# Designing a minibinder against a Chloroflexota HAD family hydrolase

The target, a HAD family hydrolase from unclassified Chloroflexota, possibly one domain of a larger protein: MRIGIDLDDVMAICAVPYLRKFAEEFGVVLPDEQEIGWHLLSRMQKDTPYDKLVPGLERVTPEQRDRFRMKLYDGKFFGELEVYEDCPAVLEQLVAAGHELYFITARAERRRMITETWLREKGLFDYAKAVHLKPLGEFRPDQPRGRYDPQGSAAYKTRLAAELRLDAFCEDDDLISRRLAEAGVRVFLFDHPWNREVEHPLVTRVSGWSEVPDLLAAA

The starting design, a minibinder of 91 residues: MPRRSDRDEFRAFFELKERIGEVSDKANEYYEALTESDNPSREEIRLYERVRQLYLRIVDTEDTEKIRELLDLMQEFVELFERNERRRRRR

Co-folded model of the target and the binder:
């Protein structure tokens, strides 16, 4: 099968380290016993009141958050992430079974060198036929490149799935998973707090990589 | 007034990063072509490797002069590849 695979929070443990660095930078306290996830970050970037998200967040201006994100994402952050424990072994198994893997991320193209270096250091690079990052032309012209753009990322990945004739897509994102499924793509949705409302006949929720091989064989 | 100044600073920084993005798209496309070639130019490969090493060294910098240095090196690689590609096509 031809399989698209997201990087962040599918292969790379991303959202939790991001929130920790954000909390360190701005001196805010993250809820220890509450589910922390990417949807908190998404809400911080929407036209939504922030007063119920994180105590102290109101002291951080939108400009400060944008500067922090751009500095973090254009720095060493993507080179320092850990890999989900069962990911490498399962990717090797899928390739040995004759599947064709495509790494597809909404990370901006300028982050290719650090992304590919990380993939090589983790021993993952050679499993994929290609590594697709989000090119400049896929960003909306009315906002700075690198800002959170979930609609644009969903459109990009959906079009790429059609162009590559993908049979399945491993994803964690709420909106992207919905859009892929609506376009007729099978989605293996990696369970995270930010995607627990996603339901669709073409979406199969998984707790981790170990479930994916049997689910692919059952198709 | 101070908010306008901050917005202009953000815009200038993002514009520099955007220019790197544009050149990076070309550079990565050209490097992919080199890695698929039966006889890739060693000069082109070494120059791209210098780009990668500089990028990784300065990835955390706030120094715009170092970021411009990276942009210039990337552009040098793009121009070298395009010049050599024209030579390869004259056969």

The site spans three neighbouring parts of the target. The first, largely helical, includes E63, R67, M70, K71, D74, G75 and K76. The second runs from the loop residues E109, R110 and R111 into a helix bearing R112, M113, I114 and T117. The third comprises P135, L136, G137, P144 and R145.

All structures and binding effects described here come from computation, not experiment. Each mutant is built from, and compared with, the working design, meaning the best sequence so far. Changes are always made in the binder.

## D60A

The first mutant removes the carboxylate of D60, in a binder loop. The starting design has no reliable placement on the target, so this aspartate has no assignable partners.

The change is predicted to be harmful. The mutant cannot be placed reliably either, leaving no contacts to explain the difference. The starting sequence remains the working design.

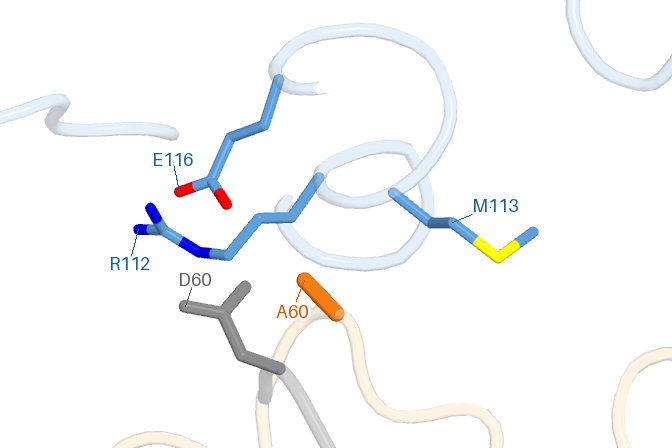
D60A near target R112, M113 and E116, with the old binder laid onto the new pose; the old side chain is gray, the new one orange and target residues blue. The close-ups each come from a single predicted structure, whose polar contacts are dashed; only those that persist from model to model count as bonds in the text.

## F10W

F10, in the binder's first helix, likewise has no known partners. Tryptophan replaces its phenyl ring with a larger indole.

The modelled interaction gets much stronger. The binder now takes a definite position, with W10 lying against target R67 and M70. An indole offers a broad face to both the methionine and the hydrocarbon stem of the arginine, which probably helps anchor the helix. F10W enters the working design.

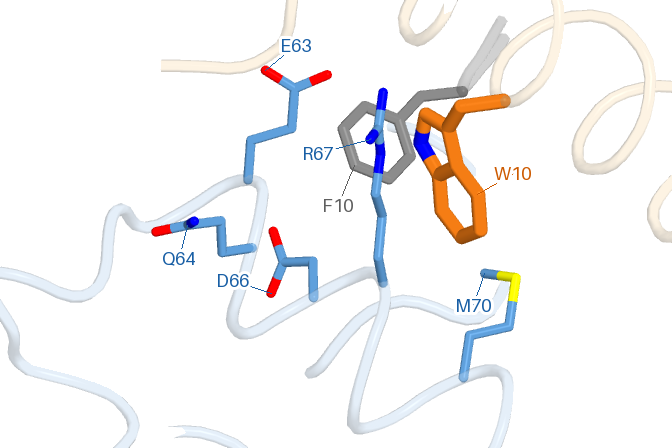
F10W with target E63, Q64, D66, R67 and M70.

## K17M/S24A

Both changes remove polar groups from helix 1. K17 rests against target D74 and forms a salt bridge with it, while S24 touches target R110.

This pair is expected to reduce affinity sharply, and it is discarded. The binder no longer has a well-defined pose. Loss of the lysine's charge, the serine's hydroxyl or both could be responsible, and this mutant cannot distinguish among them.

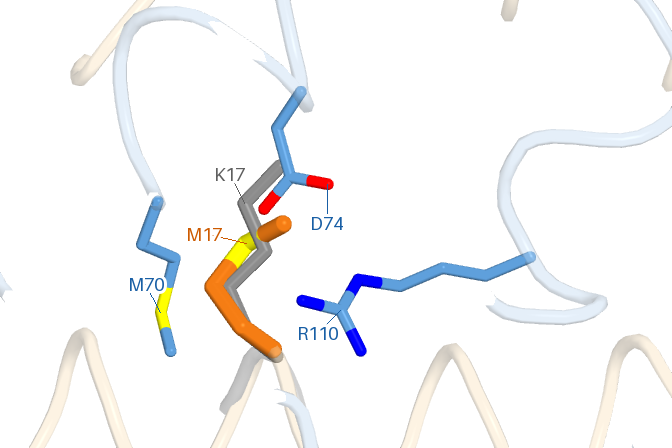
K17M with target M70, D74 and R110, the mutant laid onto the earlier design's pose.

## E22K/Y55K

E22, in helix 1, touches target L136 and pairs with target R145. Y55, in helix 2, lies against target M113 and I114. Both become lysine.

The mutant underperforms badly in silico and is not kept. No dependable pose survives, and either change offers a plausible cause. E22K puts a positive charge beside an arginine, while Y55K replaces an aromatic ring with a flexible, charged chain at a hydrophobic patch.

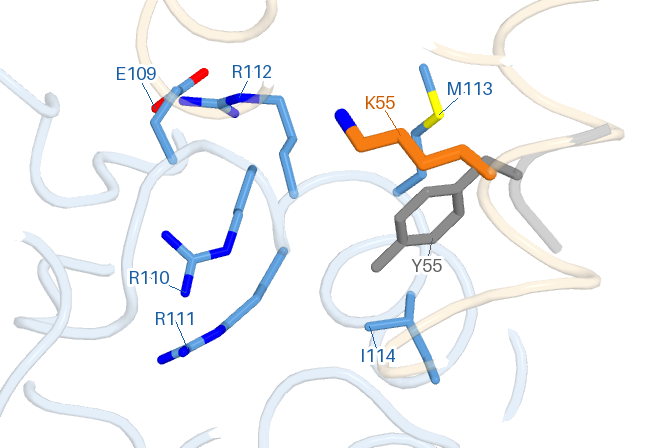
Y55K with target E109, R110, R111, R112, M113 and I114, the mutant laid onto the earlier design's pose.

## R7K/Y55W

Here the tyrosine against target M113 and I114 becomes tryptophan. R7, in helix 1, only grazes target E63 and R67, and keeps its charge as lysine.

Although both changes look conservative, they are predicted to be very harmful together. The binder's placement again becomes uncertain, and the working design stands. Since R7 makes so little contact, Y55W is the likelier cause. The patch may need the particular shape of tyrosine, though neither replacement of Y55 is tested alone.

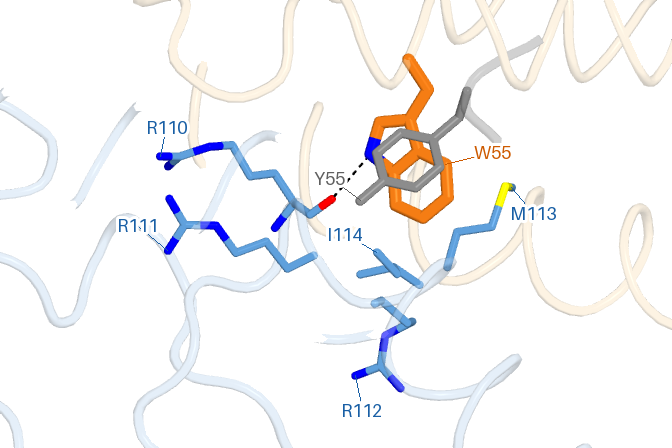
Y55W with target R110, R111, R112, M113 and I114.

## S24A/V59I

S24, beside target R110, loses its hydroxyl. V59, a loop residue resting on target G75 and K76, gains one carbon.

The modelled interaction gets much weaker, so neither change is retained. A24 still touches R110, and I59 keeps its neighbours while also reaching target I114. Elsewhere, however, binder I20 loses contact with R110, the K17 salt bridge to target D74 opens, and binder D25 comes close to the similarly charged target E109. Helix 1 may have shifted unfavorably, showing how an added local contact can accompany a poorer interface.

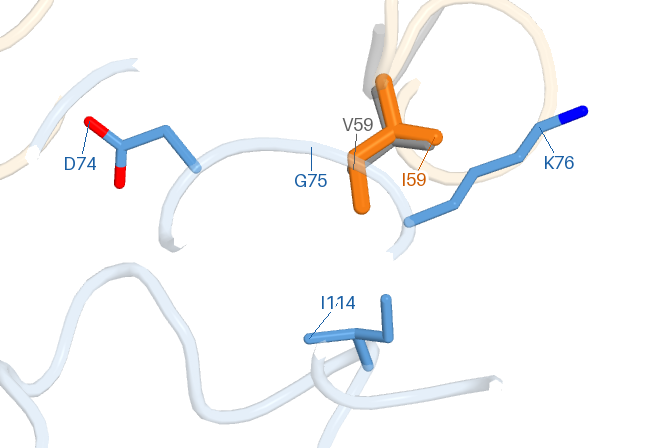
V59I with target D74, G75, K76 and I114.

## K17M/R91Q

The lysine that touches and pairs with target D74 again becomes methionine. This time it is accompanied by a change at the C-terminal R91, which has no persistent target contact.

The mutant outperforms the working design in silico and replaces it. M17 stays against D74 without a salt bridge, and Q91 makes no lasting contact. Binder W10 now also reaches target K71, while binder F14 loses target P144 and binder E18 loses a hydrogen bond to the backbone of target R145.

The salt bridge at position 17 thus appears dispensable, perhaps because methionine fills similar space without a charge to desolvate. That shifts suspicion for the K17M/S24A result toward S24A. The present gain, however, cannot be divided between K17M and R91Q.

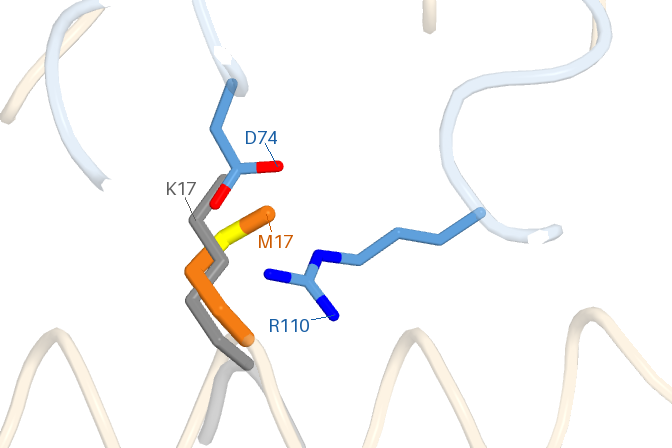
K17M with target D74 and R110.

## F14M/V51F

F14, in helix 1, contacts target M70, and V51, in helix 2, contacts target M113. The mutant removes an aromatic ring at the first position and adds one at the second.

A large reduction in affinity is expected, and the pair is dropped. The model no longer settles on a pose. Methionine may cover M70 less well than a flat ring does, or phenylalanine may be too bulky for the space that valine occupies.

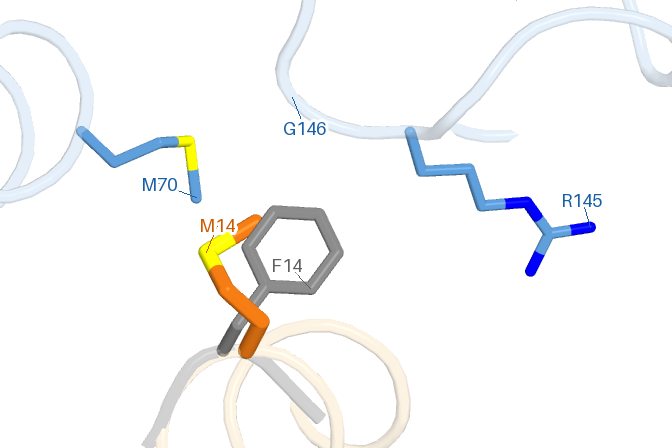
F14M with target M70, R145 and G146, the mutant laid onto the earlier design's pose.

## N84G

N84 lies in helix 3 and has no regular contact with the target. Glycine removes its side chain entirely.

The modelled interaction gets weaker, and asparagine stays. G84 also makes no lasting contact. Binder D25 now touches target E109, and binder R52 is no longer close to the like charge of target R120, but these shifts do not clearly explain the result. Glycine favors helices poorly, so a less stable binder is one possibility.

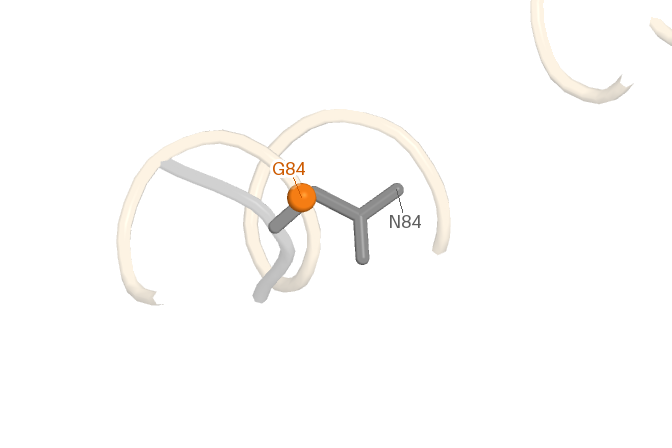
N84G, with no target residue close enough to be drawn.

## V51Y/E62A

V51, against target M113, becomes tyrosine. E62, a loop residue that touches target K71 and forms a salt bridge with it, is shortened to alanine.

In silico, this mutant underperforms by a wide margin and is set aside. It has no trustworthy pose. Both mutants with an aromatic ring at position 51 behave this way, which suggests crowding near M113, but losing the charge partner of K71 could matter as much.

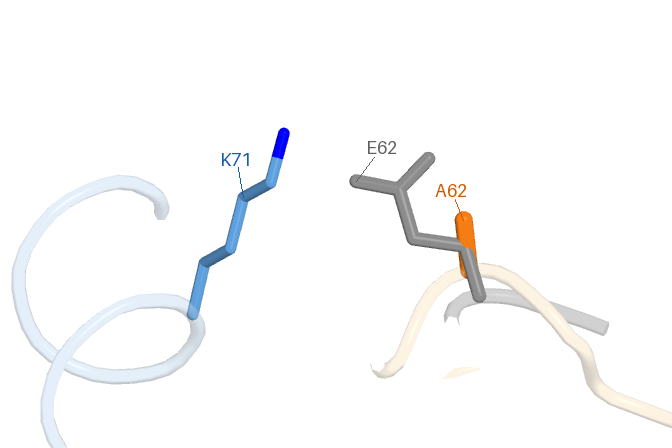
E62A with target K71, the mutant laid onto the earlier design's pose.

## E18I/E22Q

These two glutamates sit one turn apart in helix 1. Both form salt bridges with target R145, and E22 also touches target L136. The changes neutralize both.

The combination is predicted to be severely harmful and is not carried forward. The binder loses its defined position. Together with E22K/Y55K, this suggests that the region around R145 prefers acidic partners, without showing which glutamate matters more.

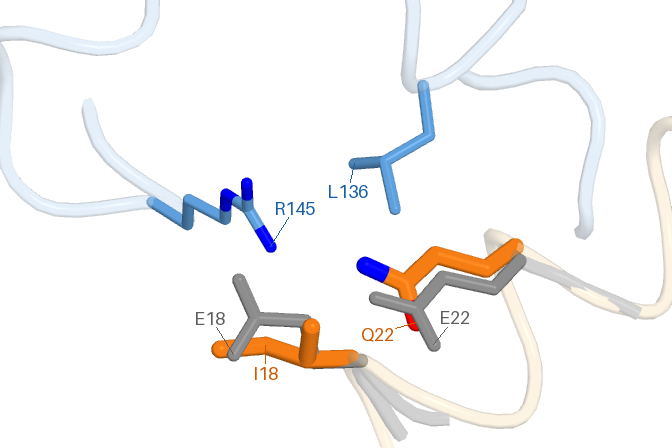
E18I and E22Q with target L136 and R145, the mutant laid onto the earlier design's pose.

## F13W/E79A

Neither F13, in helix 1, nor E79, in helix 3, touches the target consistently. The first grows to tryptophan and the second shrinks to alanine.

These changes are expected to enhance affinity, and both join the working design. W13 contacts target M70, K71 and D74, whereas A79 remains outside the interface. The larger ring apparently reaches a surface that phenylalanine misses, extending the patch begun by W10 one turn away. F13W is the more evident explanation, although alanine could also help by stabilizing helix 3.

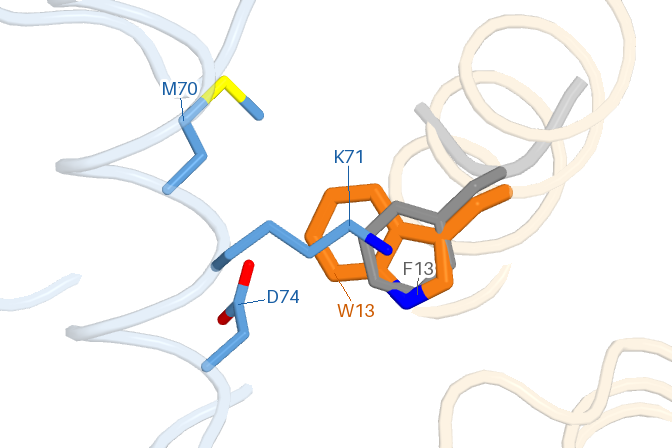
F13W with target M70, K71 and D74.

## E36A/R52V

E36, in helix 1, has no sustained target contact, while R52, in helix 2, lies against target M113. Both lose their charge.

The modelled interaction becomes far weaker, so the working design is unchanged. A36 makes no lasting contact, and V52 still touches M113. However, binder L56 trades target I114 for T117, and binder I20 loses target R110. A short, branched valine may seat helix 2 differently from the long arginine, though a contribution from E36A cannot be excluded.

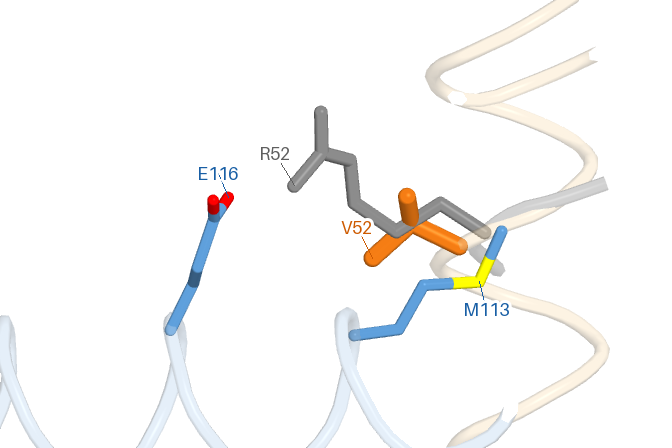
R52V with target M113 and E116.

## D6E/E65D

D6, in helix 1, just brushes target R67, and E65, in helix 3, has no steady partner on the target. Each is exchanged for the other acidic residue.

The pair is predicted to be harmless, but with no clear gain it is not adopted. E6 remains in marginal contact with R67, and D65 stays out of the interface. Side-chain length probably matters little at these peripheral positions.

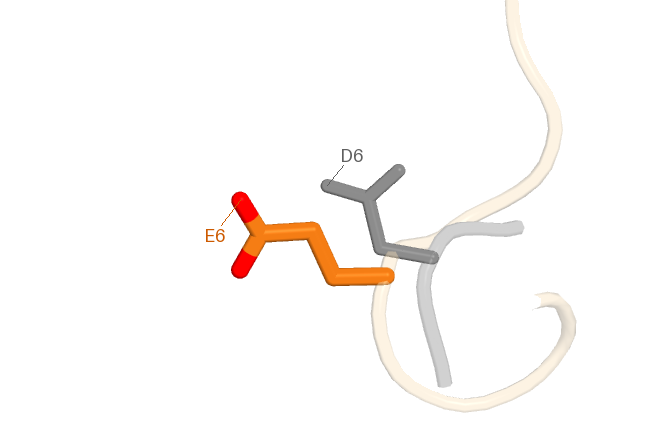
D6E, with no target residue close enough to be drawn.

## I45K/D60A

I45, in helix 2, has no consistent target contact. In the working design, D60 rests on target K76, forms a salt bridge with it and hydrogen bonds to its backbone.

The mutant is expected to reduce affinity greatly and is rejected. A60 still touches K76 but loses both polar interactions, and K45 gains no lasting partner. Binder L56 also leaves target I114, while binder E18 gains packing against target R145. The missing carboxylate is a likely cause, consistent with the earlier result for D60A alone, although I45K might also disturb the binder's fold.

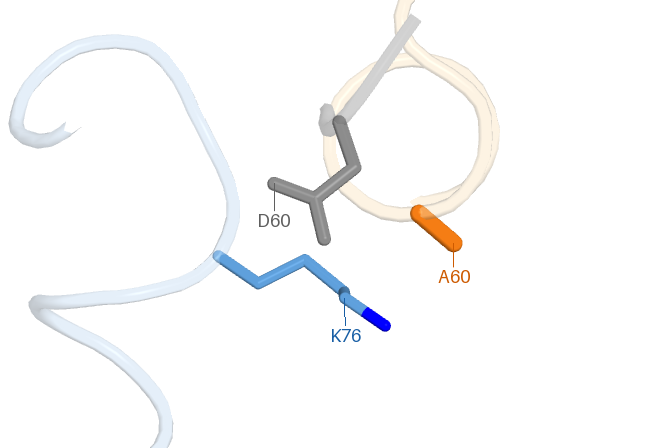
D60A with target K76, the old binder laid onto the new pose.

## The resulting design

The best design carries F10W/F13W/K17M/E79A/R91Q: MPRRSDRDEWRAWFELMERIGEVSDKANEYYEALTESDNPSREEIRLYERVRQLYLRIVDTEDTEKIRELLDLMQEFVALFERNERRRRRQ

It far outperforms the starting design in silico, and its interface is predicted with confidence.

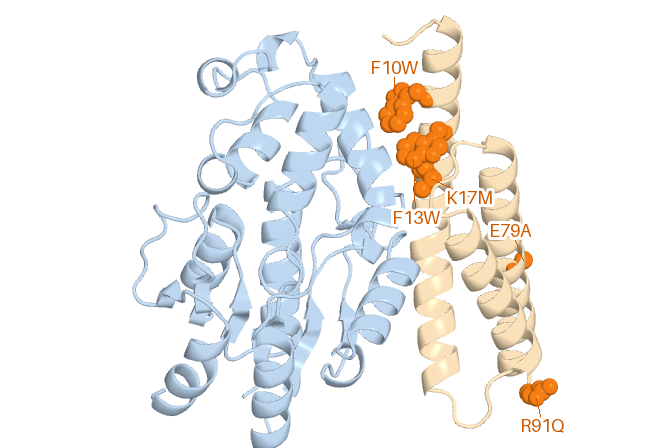
The whole final complex, with the target pale blue, the binder pale orange and side chains that differ from the start as orange spheres.

## What this target wants from a binder

The predictions favor broad aromatic side chains along the target helix bearing R67, M70, K71 and D74. Binder W10 has the clearest support, from a single change, and W13 extends its surface. F14 contacts target M70 and P144, while an uncharged M17 suffices beside target D74.

Farther along helix 1, binder I20 and S24 meet target R110, and N28 hydrogen bonds to target E109. Binder E18 and D25 hydrogen bond to the backbones of target R145 and L136, respectively, and E22 rests on L136. Glutamates appear preferable at 18 and 22, although their earlier salt bridges are not evident in the final model.

Binder Y48, V51, R52, Y55 and L56 cover target M113 and I114. The predictions lean toward a small hydrophobic residue at 51, a long side chain at 52 and tyrosine at 55. In the following loop, V59 rests on target G75 and K76, while acidic D60 and E62 pair with target K76 and K71.

The models argue against removing these acids, adding bulk at 51 or 55, replacing S24 with alanine, or putting glycine at 84. Most of those cautions come from paired changes, so the part played by each residue remains an inference.